Client: What surface of the target does the binder cover?

Consultant: A broad one, with hydrophobic loops beside strands rich in basic side chains. The target is an enhanced intracellular survival protein domain-containing protein from Metabacillus indicus. The structures and binding outcomes here are all computed, not measured.

Client: The target sequence is: MCSIGEAKKRMEADLPFFQTAPGEDLFVRLRELTYSGHKLKAVQVSASPFINWRSSKLDRQMSGLLEEWRSQGCHLVFFDHMPLSFKRKYGVETLIRAREWRMAPECLYLRSFNSSCEVFEANGISGKYLSKQIVKKLSGHRTCLISSSDDLTELKSAAQYSLFAANNDKGEAIGYMKCFMADQKLHIKEWAAISPKAKPALWNKIRTLPANELILTLQESDSFPYQLKNPFLSSRQLPVFIGKIINLPDFMAVFPFNNAESPLYLQVTDSSLPANSGIYCIEDGKGRAVQSAGCRSVLSVESSILAALLFKSLNPGMLYGAGYINGSTHDVRLLEKALPGEKPYCFL

The starting design, a 90-residue minibinder, is: MMLPLQKYAIEKIVFSKYSEKELKKMLKKLLKAFKRFFKENLDYASKEEVRHNFKFALKYAKKQYKNATSKRRRRVYKEDIKIIEDVLNS

This is the structural model for those sequences.
Amino acid sequence: MCSIGEAKKRMEADLPFFQTAPGEDLFVRLRELTYSGHKLKAVQVSASPFINWRSSKLDRQMSGLLEEWRSQGCHLVFFDHMPLSFKRKYGVETLIRAREWRMAPECLYLRSFNSSCEVFEANGISGKYLSKQIVKKLSGHRTCLISSSDDLTELKSAAQYSLFAANNDKGEAIGYMKCFMADQKLHIKEWAAISPKAKPALWNKIRTLPANELILTLQESDSFPYQLKNPFLSSRQLPVFIGKIINLPDFMAVFPFNNAESPLYLQVTDSSLPANSGIYCIEDGKGRAVQSAGCRSVLSVESSILAALLFKSLNPGMLYGAGYINGSTHDVRLLEKALPGEKPYCFL
Amino acid sequence: MMLPLQKYAIEKIVFSKYSEKELKKMLKKLLKAFKRFFKENLDYASKEEVRHNFKFALKYAKKQYKNATSKRRRRVYKEDIKIIEDVLNS
């Protein structure tokens, strides 16, 4: 009989070898995540290429799995690659977004900068550790969604990218970029910096690479576009983190709401997972399920929309104007104040 | 967030005893599924990136084919190579 630790290792290291009985098209992996210092139990779901997203059998299977994962104490489920047209069928929403920017290398603002920063290539295991250490330090200053575990078993996916790191004059890594070259185009898939010296050093390194176009994927909270001389460059949105909160009462209880001057009541509907439906109160920086709002006004919202609001993927005022949130403008402003101001970075 | 193709089970052929007729049907289904998977990944990445991931999976499959110690594993990786090449060339 396989131990729990061995089963997790097999699932994490080599999903293609984790085949179950015919007809099972979902592969799952338990994750412990950290969101702004708070631990979340999560289920990571990958789909087989054989999956039929239109199947009613899959719908029943998914419903049963969501209930099971909730009963095991998991806060959320997230999906590696669900066709976006099917997300709402399961109450799934895009929770964190990025933008893909395309530009000529000459469009970068490059300071002439005598820096003691050294830029070097760090590949394989050392690059993975270095990037995780930088992200961990960043998460102390920024709202981040990160994995709580060291995961060395995915070296194969790390090997498809190059990693360049910048060191300060004490040899400490202060930034990195993760990239690959294809068809004379440099694709920068991830970058992080914990010092203002790292950006110029990494940007100068880009100039030494044989690329005629840069393709940068930056999460929406990144201030980089405002540093460009020409901010009207071509870009498009991409999903980074798509998921569903499967235990809304427990999630709301650990979510880092701001303190508000008065309580806010939400009427939440979740047709995919009825146990999440109900009335919730946000008060004194905490969210909890309640039996009733009494005579108080409520905001009505679907659970997937609420999840996107909690992760700051969607703006309460804009969704109110679009009809996805029903209630008073006063209560919408209370919701805006109760939510943290910073969009999270996702480094999963 | 993009996952390499080797994270998904192509090795169903290795763990099953299909007739040659059934195996040919399974390989057609695999090719169809991987072409669909390519298109689905365009929701998350550029065509250039999705192709890069398939090329990386091809490189991996070729390495595994060269290093395989059993006839069964060699056959699996040989079919993986053919399927990935067909997707990249279509």
């Amino acid at each position: 009989m396989c131990s729990i630790g061995e089963a997790k290792k097999r699932m994490e290291a080599d999903l293609p070898f984790f085949q179950t009985a015919p007809g099972e098209d979902l592969f799952v992996r338990l994750r412990e995540l950290t969101y702004s210092g708070h631990k979340l139990k999560a289920v990571q779901v990958s789909a087989s290429p054989f999956i039929n997203w239109r199947s009613s059998k899959l719908d029943r299977q998914m419903s049963g799995l969501l209930e099971e994962w909730r009963s095991q104490g998991c806060h959320l489920v997230f999906f590696d690659h669900m066709p976006l047209s099917f997300k709402r069928k399961y109450g799934v929403e895009t929770l964190i977004r990025a933008r893909e920017w395309r530009m000529a290398p000459e469009c970068l603002y490059l300071r002439s900068f005598n820096s003691s920063c050294e830029v070097f290539e760090a590949n394989g295991i050392s690059g993975k550790y270095l990037s995780k250490q930088i992200v961990k330090k960043l998460s102390g200053h920024r709202t981040c969604l990160i994995s709580s575990s060291d995961d060395l078993t995915e070296l194969k996916s790390a090997a498809q990218y190059s990693l360049f790191a910048a060191n300060n004059d004490k040899g400490e890594a202060i930034g990195y970029m993760k990239c690959f070259m294809a068809d004379q185009k440099l694709h920068i898939k991830e970058w992080a910096a914990i010092s203002p010296k790292a950006k110029p050093a990494l940007w100068n390194k880009i100039r030494t690479l044989p690329a005629n176009e840069l393709i940068l994927t930056l999460q929406e909270s990144d201030s980089f576009p405002y540093q460009l001389k020409n901010p009207f460059l071509s870009s498009r949105q991409l999903p980074v983190f798509i998921g569903k909160i499967i235990n809304l009462p427990d999630f709301m209880a650990v979510f880092p709401f701001n303190n508000a001057e008065s309580p806010l009541y939400l009427q939440v509907t979740d047709s995919s997972l009825p146990a999440n439906s109900g009335i919730y109160c946000i008060e004194d920086g905490k969210g909890r399920a309640v039996q009733s709002a009494g005579c108080r006004s409520v905001l009505s919202v679907e659970s997937s929309i609420l999840a996107a609001l909690l992760f700051k993927s969607l703006n309460p005022g804009m969704l109110y104007g679009a009809g996805y949130i029903n209630g008073s403008t006063h209560d919408v402003r209370l919701l805006e104040k109760a939510l943290p101001g910073e969009k999270p970075y996702c480094f999963l | 967030m993009m996952l390499p193709l080797q994270k998904y089970a192509i090795e169903k052929i290795v763990f099953s005893k299909y007739s040659e007729k059934e195996l040919k049907k399974m390989l057609k289904k695999l090719l169809k599924a991987f072409k669909r998977f390519f298109k689905e990944n365009l929701d998350y990445a550029s065509k250039e990136e999705v192709r890069h991931n398939f090329k990386f999976a091809l490189k991996y499959a070729k390495k595994q084919y060269k290093n395989a110690t059993s006839k069964r594993r060699r056959r699996v990786y040989k079919e993986d190579i053919k399927i990935i090449e067909d997707v990249l060339n279509s």

Each trial changes the incumbent, the best design so far. The first is S46G, in the loop after binder helix 2, where serine grazes target Glu100, Arg102, His187 and Arg236. Is this a stronger or weaker candidate?

Consultant: Much weaker, it seems, with no reliable predicted binding mode. Glycine may loosen the loop that positions helices 2 and 3.

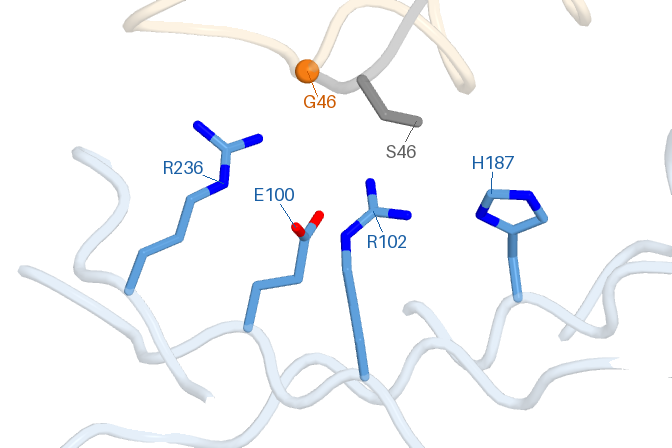
S46G near target Glu100, Arg102, His187 and Arg236, with the old side chain gray, the new orange and target residues blue. In every panel, a dashed line is a polar contact in that particular model; the description keeps to bonds found in a majority of the models.

Client: Binder Ala9, in helix 1, has no consistent target contact. Could A9M weaken the interaction?

Consultant: Unlikely; predicted binding stays similar. The binder shifts and methionine lies against target Phe27, Ser48 and Pro49, without evident benefit.

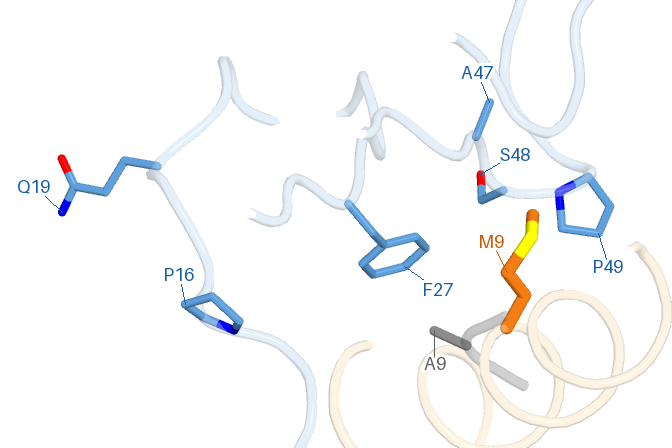
A9M with target Phe27, Ser48 and Pro49.

Client: Binder Asp43 touches target Leu84 and hydrogen-bonds to its backbone. Binder His52 bonds to the target's Gln160 backbone and touches Phe180. Predict how D43F/S46Y/H52W, which also replaces that loop serine, shifts affinity.

Consultant: Sharply downward in the prediction, with no credible docking. The aromatics may crowd the interface, but none can be blamed individually.

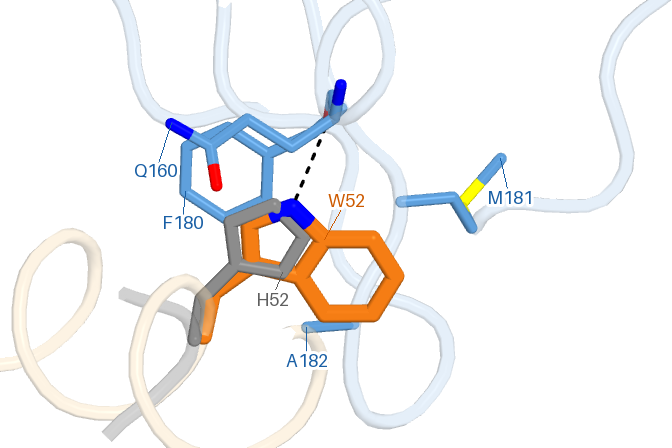
H52W with target Gln160 and Phe180.

Client: Does K17N, at a loop lysine with no stable target contact, reduce affinity?

Consultant: No, it raises predicted affinity and becomes the incumbent. The binder repositions, Asn17 brushes the target's Met1, and the binder's own Met1 leaves target Asp80. These contacts don't explain the gain.

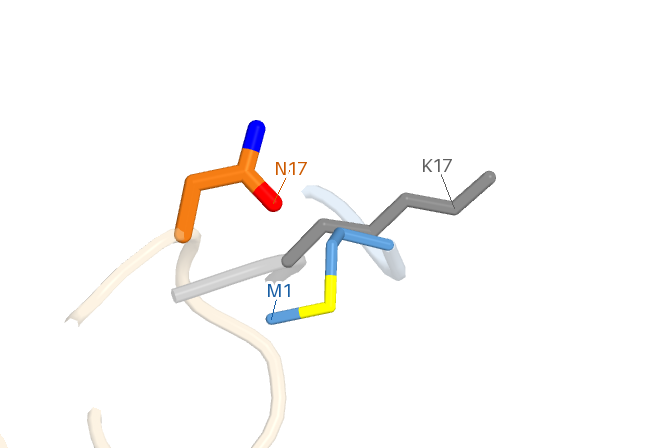
K17N with target Met1.

Client: In helix 3, binder Glu48 forms salt bridges with target Arg102 and Lys185 and touches His187, while binder Phe56 rests on target Ala159 and Gln160. Binder Arg73, in helix 4, lies near the like-charged target Arg10. Is E48M/F56D/R73Q stronger or weaker?

Consultant: Far weaker, it seems; no dependable complex is predicted. Removing an acid from a basic patch is a plausible cause, though the changes are confounded.

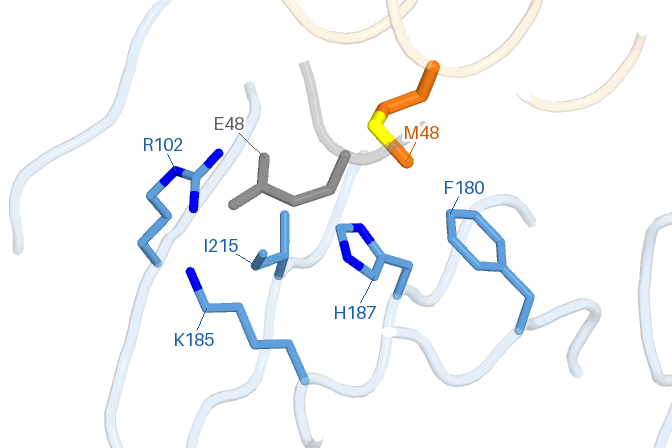
E48M laid onto the earlier pose, with target Arg102, Lys185 and His187.

Client: Binder Pro4, in helix 1, sits against target Leu15. Could P4A weaken binding?

Consultant: Probably not; it is predicted to hold level. Alanine skims target Met11, and binder Ala33 gains target Phe50 while binder Lys12 loses target Glu24. The proline looks dispensable.

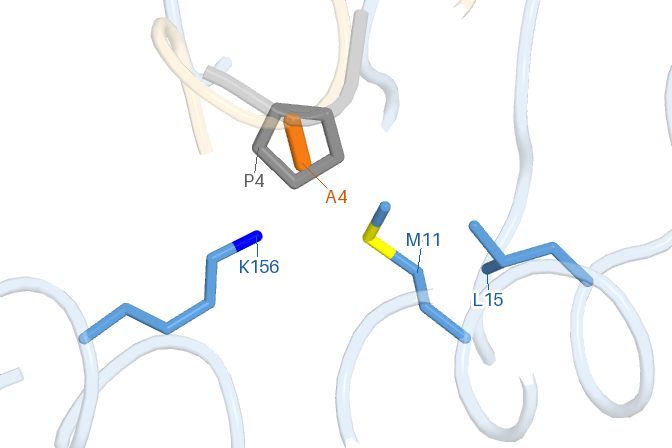
P4A with target Met11 and Leu15.

Client: In the incumbent, Asp43 of helix 2 simply leans on target Leu84. Which way does D43G move affinity?

Consultant: Neither way, by prediction. Glycine only grazes target Leu84, Leu238 and Pro239, while binder Ala33 and Phe37 pick up target Phe50 and Pro49, respectively. The aspartate side chain apparently adds little.

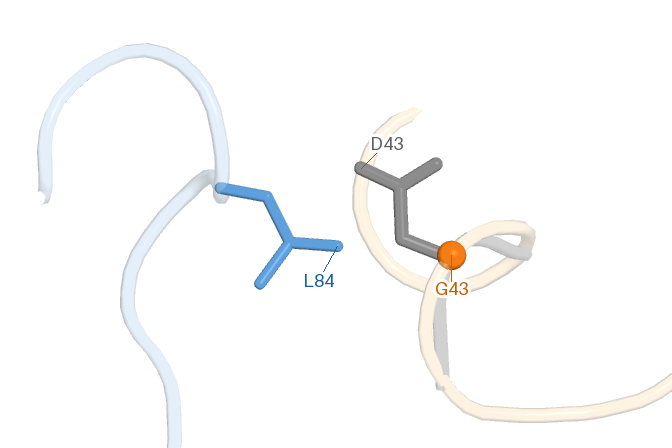
D43G with target Leu84.

Client: In helix 1, binder Lys7 pairs with target Asp14, binder Glu11 sits near that same acid, and binder Ala9 now touches target Pro49 and Phe50. Does K7I/A9E/E11V reduce affinity?

Consultant: No, predicted affinity stays about level. The binder shifts: Val11 takes up target Ser48, Pro49 and Phe50, with Ile7 brushing target residues 47 to 49 and Glu9 brushing target Lys156. Binder Ile10 and Val14 replace Leu5 and Tyr8 on target Phe27, suggesting that this helix has alternative ways to sit.

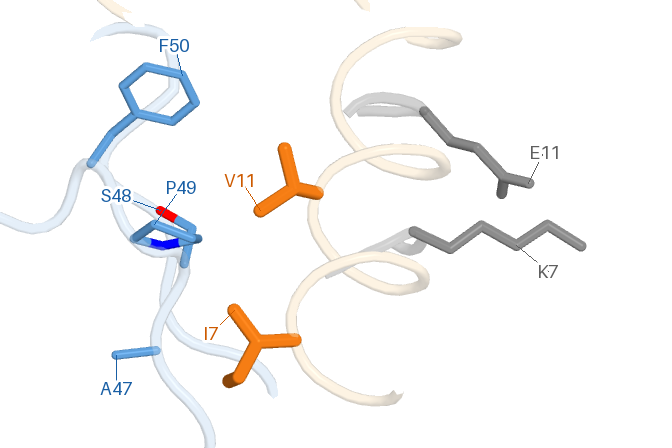
E11V and K7I with target Ala47 to Phe50, the old binder laid onto the new pose.

Client: Back at Asp43, against target Leu84, would D43W make a stronger or weaker candidate?

Consultant: Weaker, the prediction suggests. Tryptophan leaves Leu84 and merely skims target Leu238 and Pro239. Helix 1 contacts change too, bringing binder Lys7 near the like-charged target Lys156. Since glycine is tolerated, the large ring may simply fit poorly.

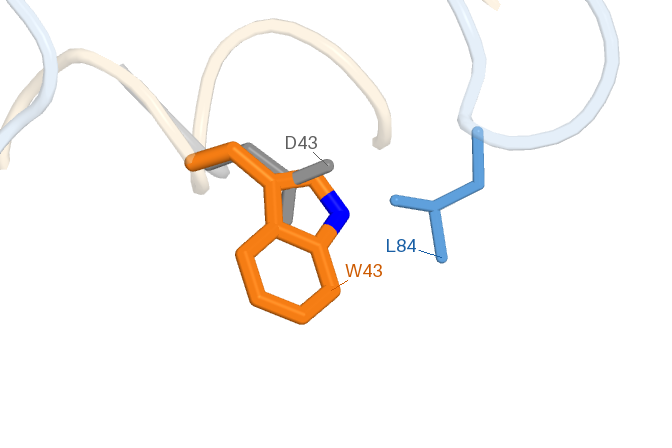
D43W with target Leu84.

Client: Binder Lys12, in helix 1, forms a salt bridge with target Glu24. Could K12T weaken the interaction?

Consultant: Unlikely; modelled binding is similar. The binder moves and threonine makes no lasting contact, so that bridge seems optional.

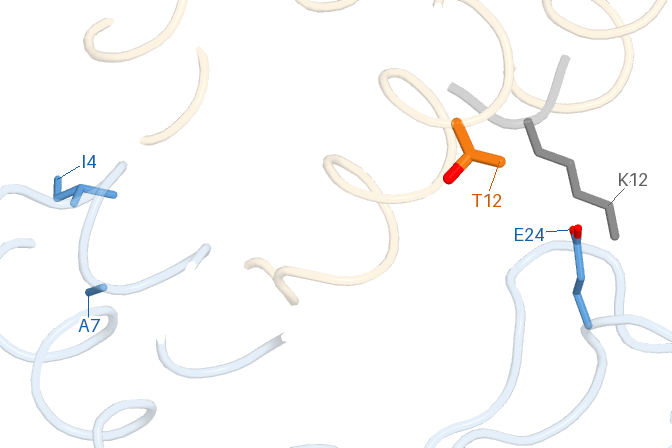
K12T with target Ile4, Ala7 and Glu24.

Client: Binder Ile13 touches target Phe50, and binder Asn53 grazes target Gln160 and Tyr161. Binder Tyr44, ending helix 2, nestles among target His81, Leu84, Pro239 and Ile242 and hydrogen-bonds to the Met82 backbone. Predict the direction for I13T/Y44V/N53D.

Consultant: Steeply downward; the prediction finds no convincing placement. Valine lacks tyrosine's reach and hydroxyl, which may be the cause, but the other changes could contribute.

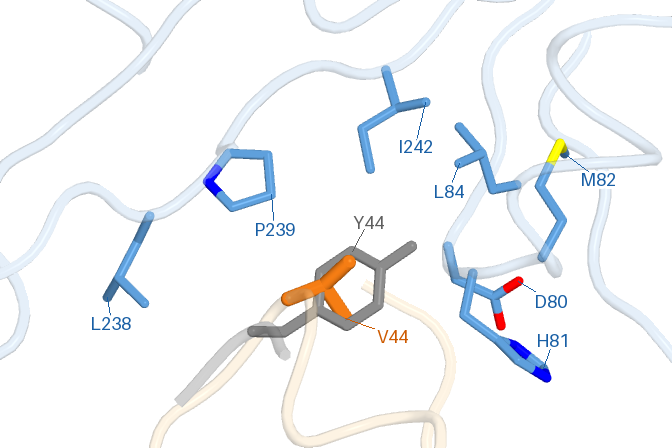
Y44V with target His81, Met82, Leu84, Pro239 and Ile242.

Client: Binder Glu49, in helix 3, hydrogen-bonds to target Tyr161, touches Phe180 and forms a salt bridge with Lys189. Does E49K reduce affinity?

Consultant: Yes, predicted affinity falls greatly, leaving no trustworthy pose. Reversing the charge probably turns attraction to target Lys189 into repulsion.

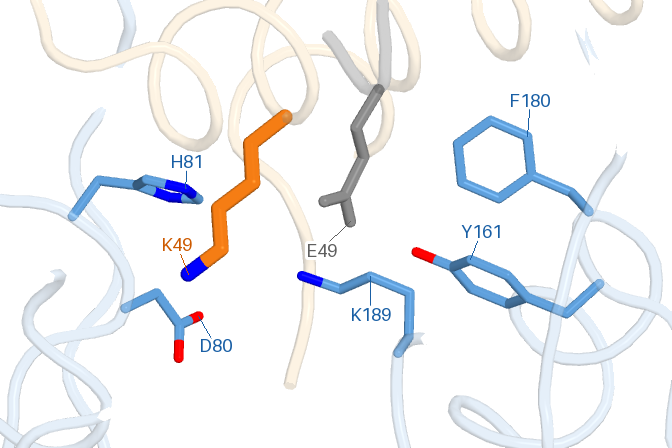
E49K laid onto the earlier pose, with target Tyr161, Phe180 and Lys189.

Client: Along helix 2, binder Leu30, Phe34 and Asp43 touch target Phe50, Pro49 and Leu84, respectively. Is L30I/F34V/D43L stronger or weaker?

Consultant: Weaker, as modelled. Ile30 keeps target Phe50, but Val34 hardly reaches Pro49, and Leu43 trades Leu84 for glancing contact with Leu238 and Pro239. Binder Lys12, Ile13 and Glu40 also lose contacts. Looser packing may be responsible, though no change is isolated.

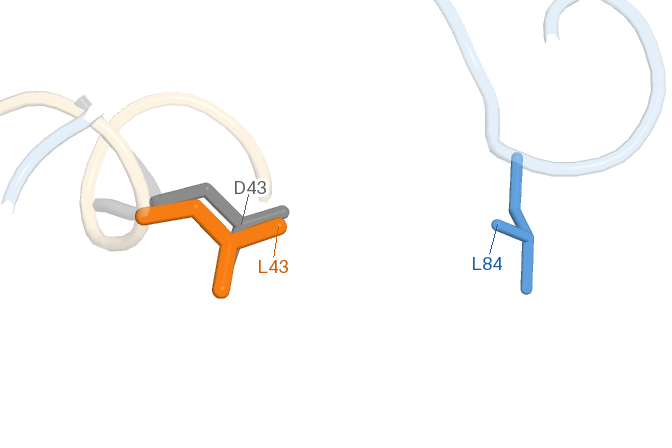
D43L with target Leu84.

Client: Could F56A weaken binding, given that the binder's ring lies on target Ala159 and Gln160?

Consultant: Unlikely; expected binding is much the same. Alanine just brushes target Gln160, and binder Ile13 loses target Phe50. The ring seems to contribute little.

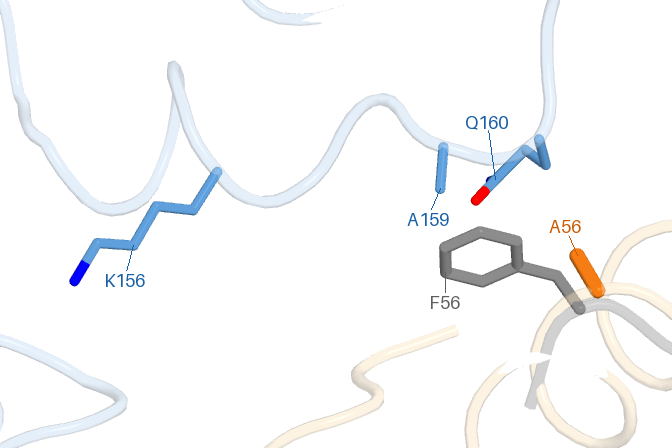
F56A with target Ala159 and Gln160.

Client: Binder Glu48 bridges target Arg102 and Lys185 and touches His187. Which way does E48D shift affinity?

Consultant: Neither; predicted affinity holds. Aspartate loses the bridge to target Arg102 and nears the acidic Asp183, but keeps Lys185 and hydrogen-bonds to His187. A shorter acid apparently suffices.

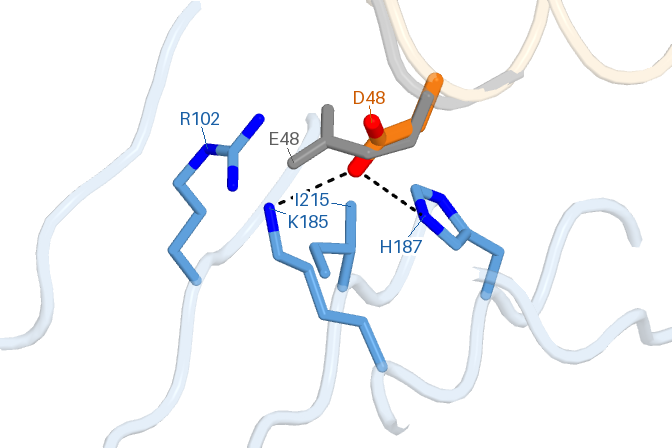
E48D with target Arg102, Lys185 and His187.

Client: Does E11A, removing the binder acid near target Asp14, reduce affinity?

Consultant: No, the prediction leaves it about as is. Alanine lightly touches target Met11, and any repulsion relieved was presumably minor.

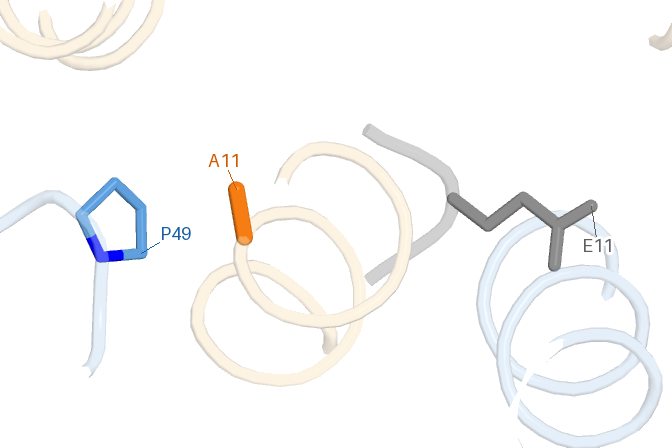
E11A with target Pro49, the old binder laid onto the new pose.

Client: Binder Lys29, in helix 2, has no regular target contact, Asp43 leans on target Leu84, and the backbone of binder loop residue Ala45 hydrogen-bonds to target Arg236. Is K29E/D43E/A45W stronger or weaker?

Consultant: Much stronger by prediction, and it becomes the incumbent. Glu29 grazes target Phe50, Glu43 touches target Leu84 and hydrogen-bonds to its backbone, and Trp45 preserves the Arg236 bond. Binder Ala33 and Phe37 gain target Phe50 and Pro49, and binder Lys55 pairs with target Asp183, while binder Phe56 loses target Ala159. Glutamate's longer reach may help at 43, but the credit belongs to the set.

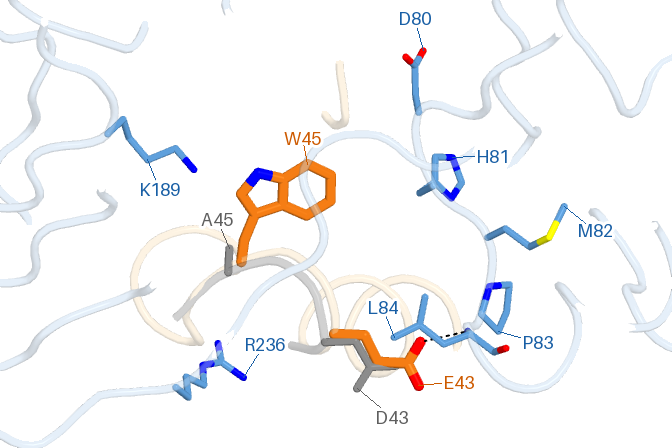
D43E and A45W with target Pro83, Leu84 and Arg236.

Client: Which design is best overall?

Consultant: The one carrying K17N/K29E/D43E/A45W, predicted to bind far better than the start, with a confidently modelled interface.

Its sequence is: MMLPLQKYAIEKIVFSNYSEKELKKMLKELLKAFKRFFKENLEYWSKEEVRHNFKFALKYAKKQYKNATSKRRRRVYKEDIKIIEDVLNS

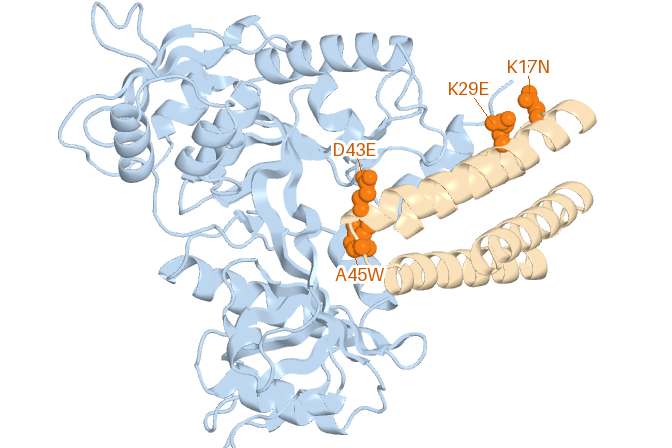
The final complex, target pale blue and binder pale orange, with side chains that differ from the start as orange spheres.

Client: What does this target want from a binder?

Consultant: The predictions favor acids facing its basic strands: binder Glu49 against target Lys189, and glutamate or aspartate at binder 48 by target Lys185. They favor keeping Ser46 in the adjoining loop. Less certainly, because the evidence comes from combined changes, they favor binder Tyr44 in the pocket by target Leu84 and Ile242, His52 against target Phe180, and Leu30 and Phe34 over target Phe50 and Pro49.

The best predictions include binder Asn17, plus Glu29, Glu43 and Trp45 together. Binder position 56 and much of helix 1 appear tolerant. The predictions argue against lysine at 49, glycine at 46 and tryptophan, perhaps any bulky hydrophobe, at 43.